# Minibinder design against a Gemmatimonadota acylphosphatase

Target sequence: MESIHIEIRGRVQGVGFRWFVVEKAEELSLAGWVRNTSHGSVEIAAAGQRDALERFEAAMKPGPRGARVEEVRRLAAITPDSLPARFEIVR

Starting minibinder: SEEELRKKKEAEDLFYIAAKVVELYEKGNFELGDRFLRKLKEKFKESGLKSAVIERMLEYVEKYKEENQ

Co-folded model of the target and the binder:
């Protein structure tokens, strides 16, 4: 089991981005969470099989309709076992 | 197929209405949020569509409203 911890910057809040992320994570059987940050970005931590994480991360770049992803930035590593088994939205 | 495309479009429309409801509630606009929520529930029922993510969005909104009374 591997993990990613990323921040999505751009026009990404108020466009259903968090729920787009939840849907993709469930389709790919990923553990983790997503949240809106106070700085207008979306922060994601996800864990699962490497191939699933690669497909998941690739889906973030186009995002849902109405989003404009300008940057995907890697954040500090997170231990996979610390992540919620059911992928969830957090605050 | 044409039917599959129409259902996909309908599901997508419902998803974005639900996303709007979530946004309104999180901004504290429960009055407008409630109006959109009732419309969403009506359209979702009429569609006959199954959507796990829309159901999760509905659960989230109800919990959010209860916690932010």
């Amino acid at each position: 089991m591997e993990s990613i911890h990323i921040e999505i910057r751009g026009r990404v809040q108020g466009v259903g981005f968090r729920w787009f992320v939840v849907e993709k994570a469930e389709e790919l059987s990923l553990a983790g969470w997503v949240r809106n940050t106070s700085h207008g970005s979306v922060e994601i931590a996800a864990a699962g099989q490497r191939d699933a994480l690669e497909r998941f991360e690739a889906a973030m770049k186009p995002g849902p309709r109405g989003a404009r992803v300008e940057e995907v930035r890697r954040l500090a590593a997170i231990t996979p076992d610390s992540l919620p088994a059911r992928f969830e939205i957090v605050r | 197929s044409e039917e599959e495309l129409r259902k996909k479009k309908e599901a997508e429309d419902l998803f974005y209405i639900a996303a709007k409801v979530v946004e309104l509630y999180e901004k504290g606009n429960f009055e407008l949020g409630d109006r959109f929520l009732r419309k969403l529930k009506e359209k979702f029922k009429e569609s006959g569509l199954k959507s796990a993510v829309i159901e999760r969005m509905l659960e989230y909104v109800e919990k959010y409203k209860e916690e932010n009374q």

All structures and changes in binding described here were computed, and none were measured.

## Trial 1

Binder Ala19, in helix 1, which grazed target Gly16, was mutated to Ile. Computed binding went down sharply. Ile19 pressed against target Val15 and Gly16, while binder Val53 lost contact with target Trp19. A branched side chain may have been too bulky beside this loop.

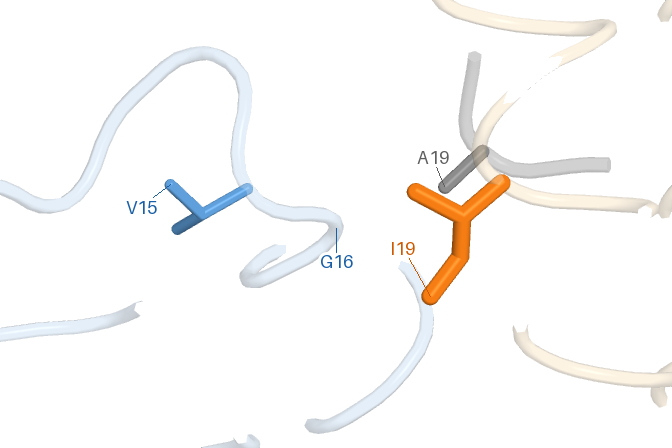
Ala19 to Ile beside target Val15 and Gly16, with the old side chain gray, the new one orange and target residues blue. The close-ups each come from a single predicted structure, whose polar contacts are dashed; the text goes by what most predictions agree on, which may be fewer bonds.

## Trial 2

Binder Glu12, salt-bridged to target Arg65, became Pro. The variant ranked worse. Pro12 made no lasting contact, although binder Val22 reached target Trp19. Losing the charge pair and placing proline within a helix probably both hurt.

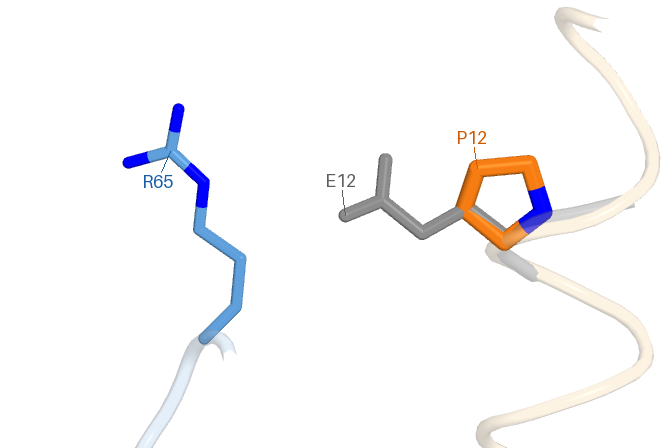
Glu12 to Pro, with target Arg65.

## Trial 3

The mutations were binder Arg38 to Lys in helix 2, away from the target, and Val53 to Ile in helix 3, where Val had rested on target Trp19 and Glu23. The pair ranked better and became the baseline. Lys38 stayed clear, Ile53 lay against target Val22 and Glu23, and binder Val22 met target Trp19. Better nonpolar packing is plausible, but neither mutation was tested alone.

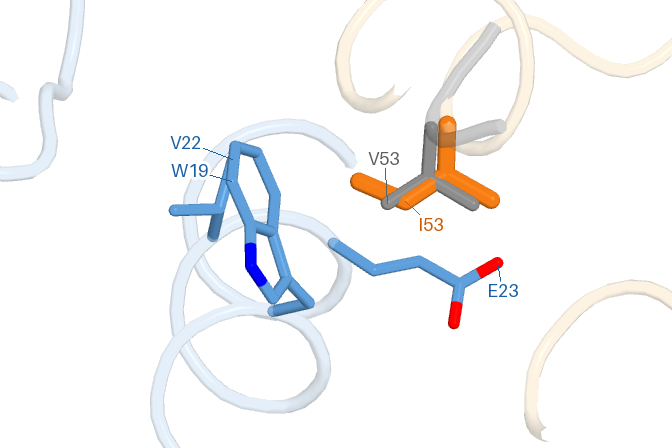
Val53 to Ile, with target Trp19, Val22 and Glu23.

## Trial 4

Binder Phe15, which leaned on target Trp19, became Tyr, alongside Ala52 to Arg and Asn68 to Ala at positions without stable contacts. Computed binding fell steeply. Tyr15 kept Trp19 and hydrogen-bonded to the backbone of target Gly16 and Phe20. Arg52 paired with target Glu26 but sat near the like-charged target Arg86, and Ala68 remained free. This trial alone could not assign blame.

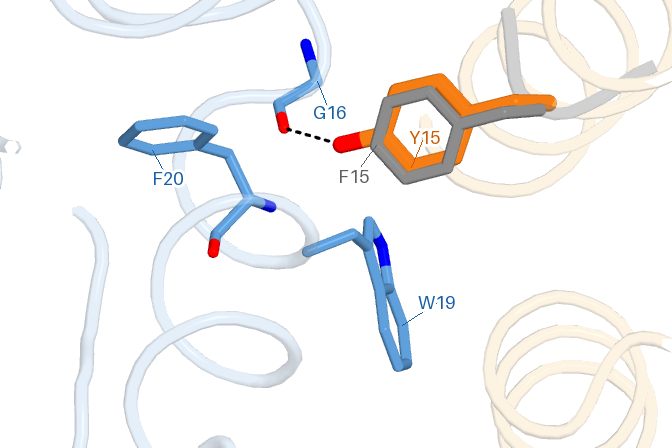
Phe15 to Tyr, with target Gly16, Trp19 and Phe20.

## Trial 5

Binder Phe15 to Tyr, at the contact with target Trp19, was tried by itself. It ranked far worse than the baseline. The same backbone hydrogen bonds formed, so this mutation was enough to cause a large drop. In this pose, they may not have repaid the cost of burying a hydroxyl.

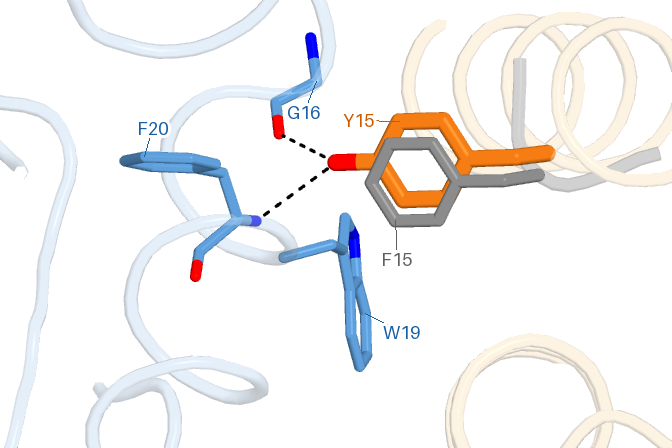
Phe15 to Tyr alone, with target Gly16, Trp19 and Phe20.

## Trial 6

Binder Phe15 to Tyr was combined with Ala18 to Gly and Val22 to Ser, all in helix 1. Phe15 and Val22 had both touched target Trp19, while Ala18 had no regular partner. Computed binding went up, and all three mutations entered the baseline.

Tyr15 now nestled against target Gly16, Trp19, Phe20 and Glu23, hydrogen-bonding to Glu23. Gly18 and Ser22 made no persistent contacts. Binder Lys8 gained salt bridges to target Glu23 and Glu27, near target Lys24. Binder Glu12 and Tyr16 lost their respective salt bridge and hydrogen bond to target Arg65, and binder Glu26 parted from target Arg18. The smaller neighbors may have let helix 1 settle differently, giving the hydroxyl a more suitable partner.

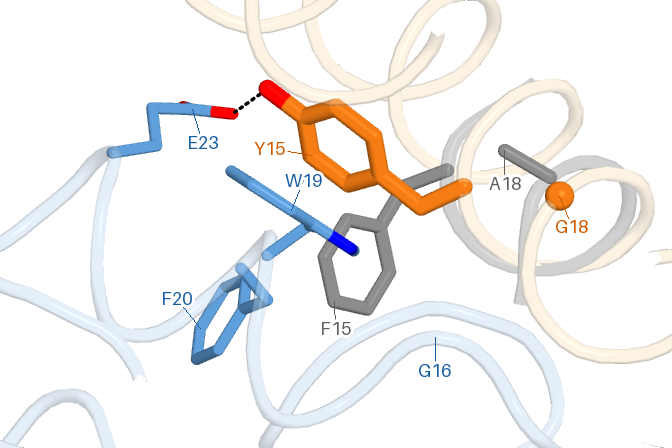
Phe15 to Tyr and Ala18 to Gly, with target Gly16, Trp19, Phe20 and Glu23 and the old binder laid onto the new pose.

## Trial 7

Binder Ala19, seated on target Gly14 and Val15, became Gly, and Lys20, hydrogen-bonded to the Gly14 backbone, became Met. The result ranked much worse. Both new residues only brushed the target. Binder Glu23 moved onto target Gln13 and Gly14, but the salt bridge from binder Lys8 to target Glu23 broke. Removing the methyl group and the hydrogen-bond donor probably loosened the hold on this loop.

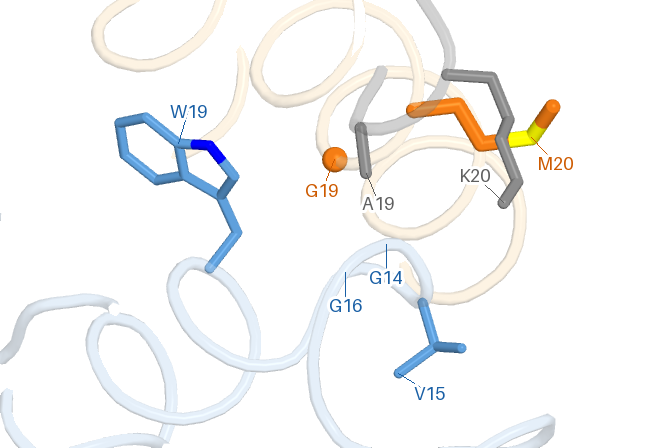
Ala19 to Gly and Lys20 to Met, with target Gly14, Val15, Gly16 and Trp19.

## Trial 8

Late in helix 3, binder Tyr64, lying against target Arg91, was mutated to Leu. Computed binding rose, making this the baseline. Leu64 hardly reached Arg91, so the contacts did not explain the gain. Leucine's preference for helices may have helped.

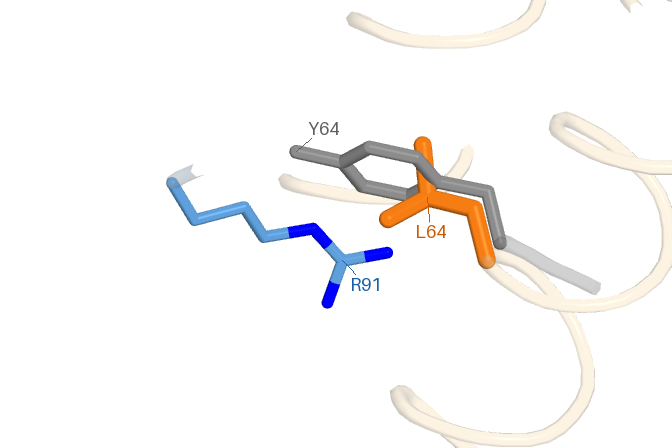
Tyr64 to Leu, with target Arg91.

## Trial 9

Binder Glu23, which skimmed target Gln13 and Gly14, became Thr. The ranking was essentially unchanged, and the baseline stood. Thr23 had no consistent contact, suggesting that the original one contributed little.

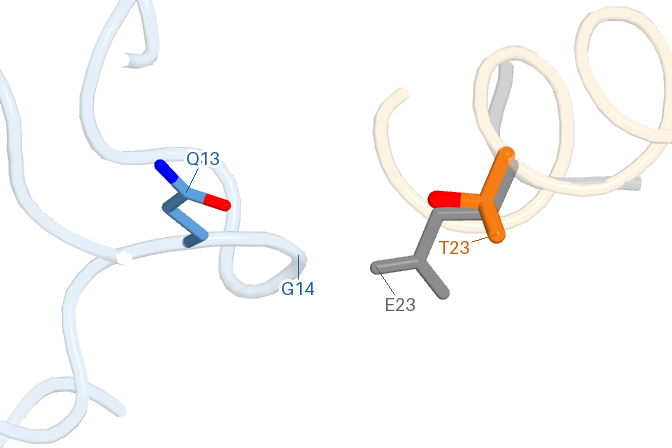
Glu23 to Thr, with target Gln13 and Gly14.

## Trial 10

Binder Lys8, which bridged target Glu23 and Glu27 near Lys24, became Arg. Computed binding held level, and Lys8 was kept. Arg8 retained the Glu27 salt bridge and stayed near Lys24, but lost Glu23. Either positive side chain seemed adequate.

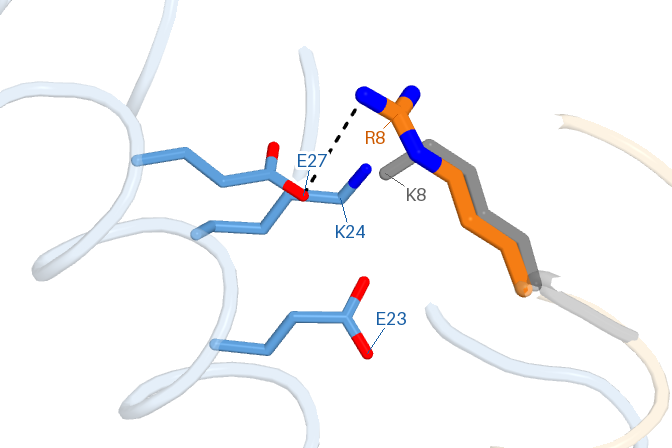
Lys8 to Arg, with target Glu23, Lys24 and Glu27.

## Trial 11

Binder Tyr15 and Met57 both became Leu. Tyr15 had contacted target Gly16, Trp19, Phe20 and Glu23, and Met57 had touched Trp19. This variant ranked far worse. Each leucine packed only against Trp19, and binder Lys8 lost its salt bridges. New polar contacts from binder Ser22 and Glu26 did not compensate. Losing the tyrosine's broad surface and hydrogen bond was the likelier cause, though it was not isolated.

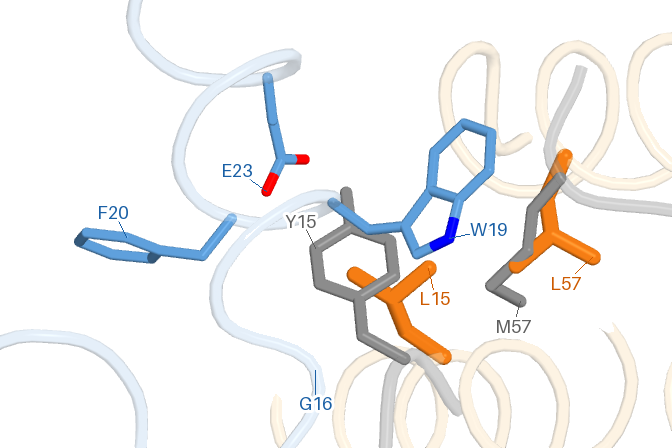
Tyr15 to Leu and Met57 to Leu, with target Gly16, Trp19, Phe20 and Glu23.

## Trial 12

Binder Glu23, loosely touching target Gln13 and Gly14, was shortened to Asp. It ranked about the same and was not adopted. Asp23 just grazed Gly14, again suggesting a peripheral position.

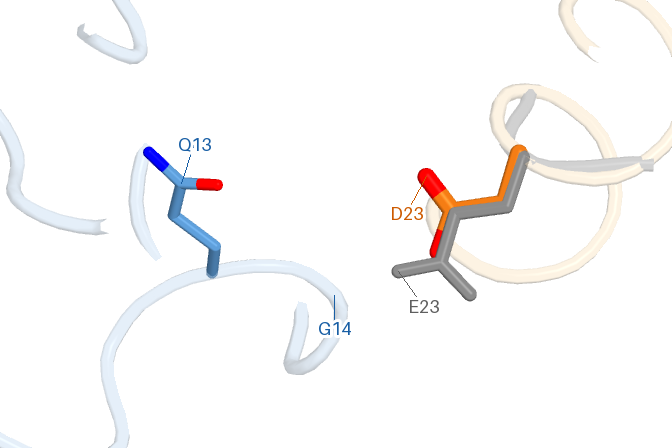
Glu23 to Asp, with target Gln13 and Gly14.

## Trial 13

The mutations were binder Lys9 to Met and Tyr60 to Lys. Lys9 had lain against target Arg65 despite their like charges, while Tyr60 had packed against target Trp19 and Ile89 and hydrogen-bonded to Arg18. Computed binding dropped heavily. No reliable pose emerged, so new contacts could not be read. Replacing a ring with a charge on that nonpolar patch was one possible cause.

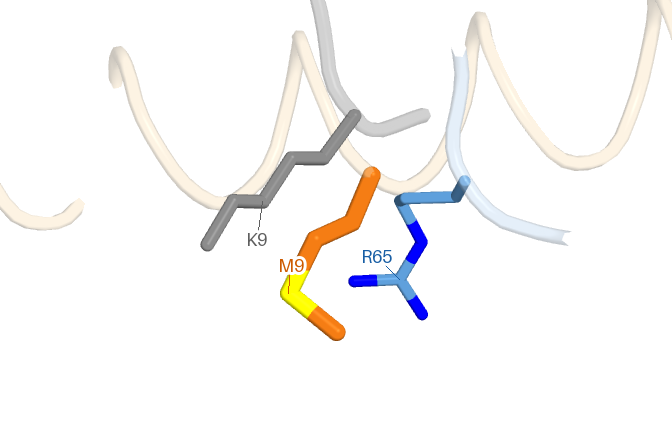
Lys9 to Met, with target Arg65.

## Trial 14

Binder Ala19 became Leu, Lys20 became Phe and Ile53 became Arg. The first two had held the target's Gly14–Val15 loop, and Ile53 had touched target Val22, Glu23 and Glu26. The design ranked much worse, and its placement on the target was uncertain. Crowding at position 19 would fit trial 1, but any of the mutations could have contributed.

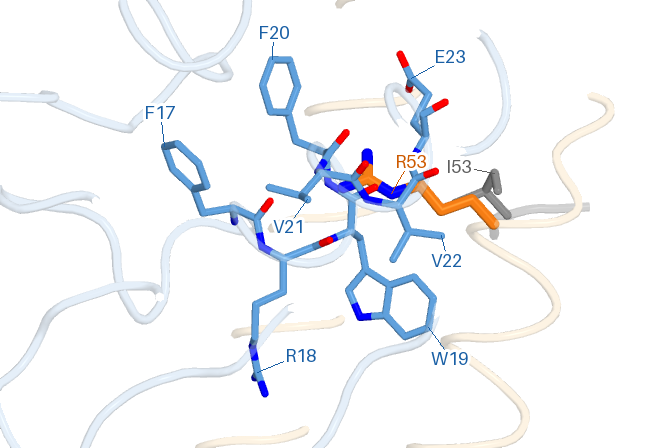
Ile53 to Arg, with target residues Phe17 through Glu23.

## Trial 15

Binder Tyr15 to Leu was paired with Tyr60 to Val. Both rings had touched target Trp19, with hydrogen bonds to target Glu23 and Arg18, respectively. Computed binding went down a long way. The binder shifted, leaving Leu15 with faint contacts and Val60 with only Trp19. Binder Ser22 and Glu26 gained contacts, but Lys8 lost its salt bridges. The smaller side chains probably could not fill the space around Trp19.

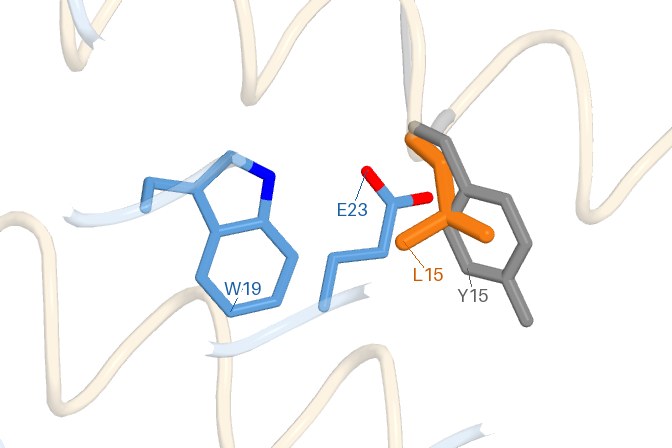
Tyr15 to Leu, with target Trp19 and Glu23 and the old binder laid onto the new pose.

## Trial 16

Binder Ile53, on target Val22, Glu23 and Glu26, reverted to Val, and Tyr60, on target Arg18, Trp19 and Ile89, became Phe. The ranking hardly moved, so the baseline remained. Val53 lost Glu26, while Phe60 kept its packing without the Arg18 hydrogen bond. The ring at position 60 seemed to matter more than its hydroxyl.

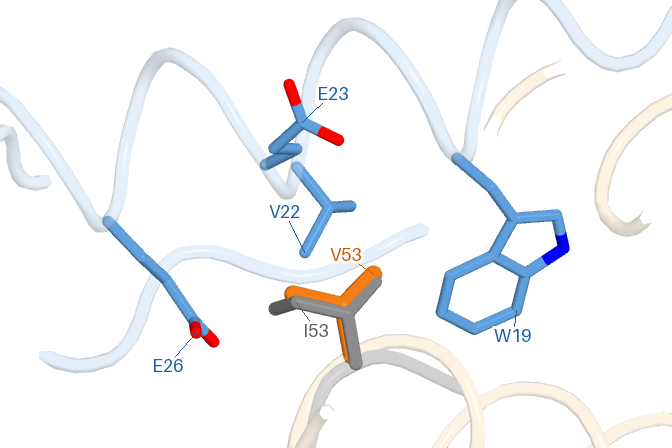
Ile53 to Val, with target Trp19, Val22, Glu23 and Glu26.

## Trial 17

Binder Glu12 became Ala and Ile53 became Tyr. Glu12 had touched target Phe20, Pro64 and Arg65, hydrogen-bonding to the Arg65 backbone, and Ile53 had covered target Val22, Glu23 and Glu26. The pair ranked far worse. In a shifted pose, Ala12 lost contact, Tyr53 packed against target Val22 and Glu23 and hydrogen-bonded to the Glu23 backbone, and binder Lys8 lost its salt bridges. Either the missing anchor or the added bulk could have displaced the binder.

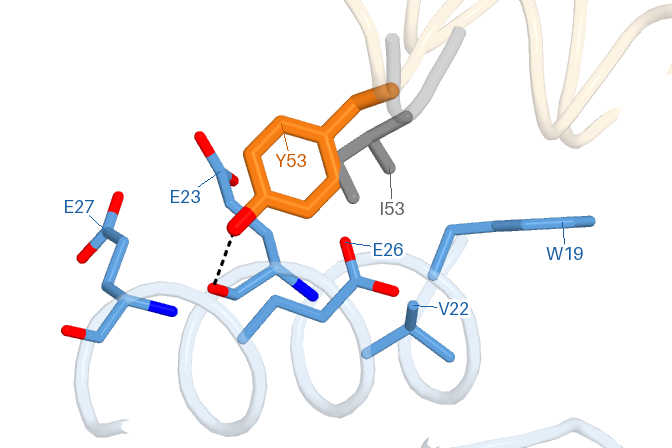
Ile53 to Tyr, with target Trp19, Val22, Glu23, Glu26 and Glu27.

## Trial 18

The mutations were binder Glu12 to Arg, at the contact with target Phe20, Pro64 and Arg65, and Arg56 to Ser. Arg56 had touched target Trp19 and Arg86, paired with Glu26 and hydrogen-bonded to the Phe87 backbone. Computed binding went down. Arg12 kept Phe20 and paired with target Glu23 near Lys24, apparently displacing binder Lys8 from Glu23. Ser56 made no lasting contact. The new salt bridge probably could not offset the losses at both positions.

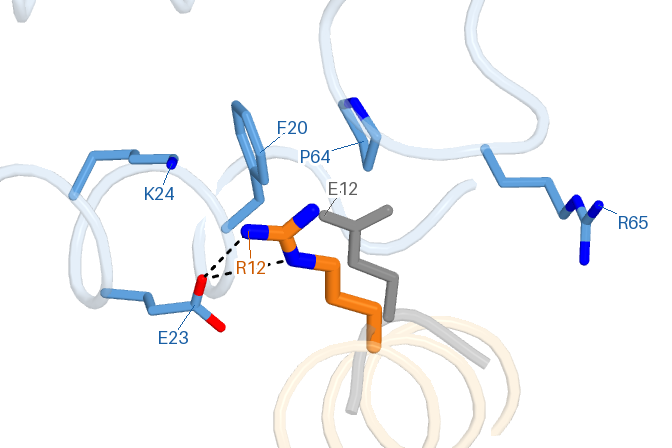
Glu12 to Arg, with target Phe20, Glu23, Lys24, Pro64 and Arg65.

## Final design

The best design came from trial 8 and ranked far better than the start, with a confidently predicted interface. It carried Phe15 to Tyr, Ala18 to Gly, Val22 to Ser, Arg38 to Lys, Val53 to Ile and Tyr64 to Leu.

Final sequence: SEEELRKKKEAEDLYYIGAKVSELYEKGNFELGDRFLKKLKEKFKESGLKSAIIERMLEYVEKLKEENQ

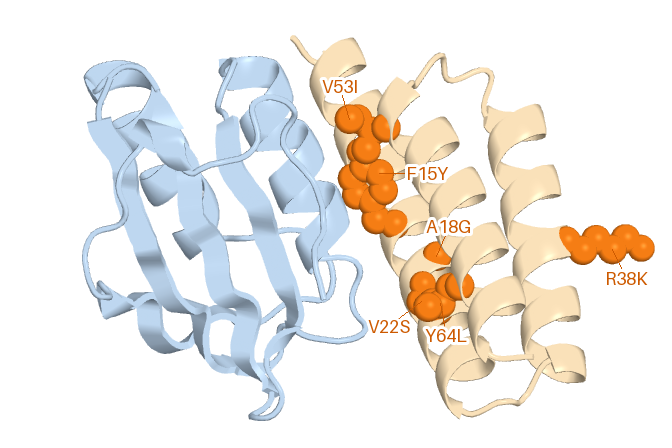
The final complex, with the target pale blue, the binder pale orange and side chains that differ from the start as orange spheres.

## What the predictions favor

The predictions favored surrounding target Trp19 with binder positions 15, 56, 57 and 60. Position 60 suited Tyr or Phe. Tyr15 was favored only alongside Gly18 and Ser22, where it reached target Glu23. Facing target Val22, binder position 53 suited Ile or Val. Against the target's Gly14–Val15 loop, binder Ala19 and the hydrogen-bonding Lys20 were preferred.

The favored charges were binder Lys8 or Arg8 near target Glu27, Glu12 by the target's Pro64–Arg65 loop, and Arg56 near target Glu26. Binder position 23 tolerated Thr or Asp, and Leu outranked Tyr at 64.

The predictions argued against bulk at binder position 19 and proline at 12. They also disfavored Leu15, Arg or Tyr at 53, and Lys or Val at 60, although these were tested only in combinations.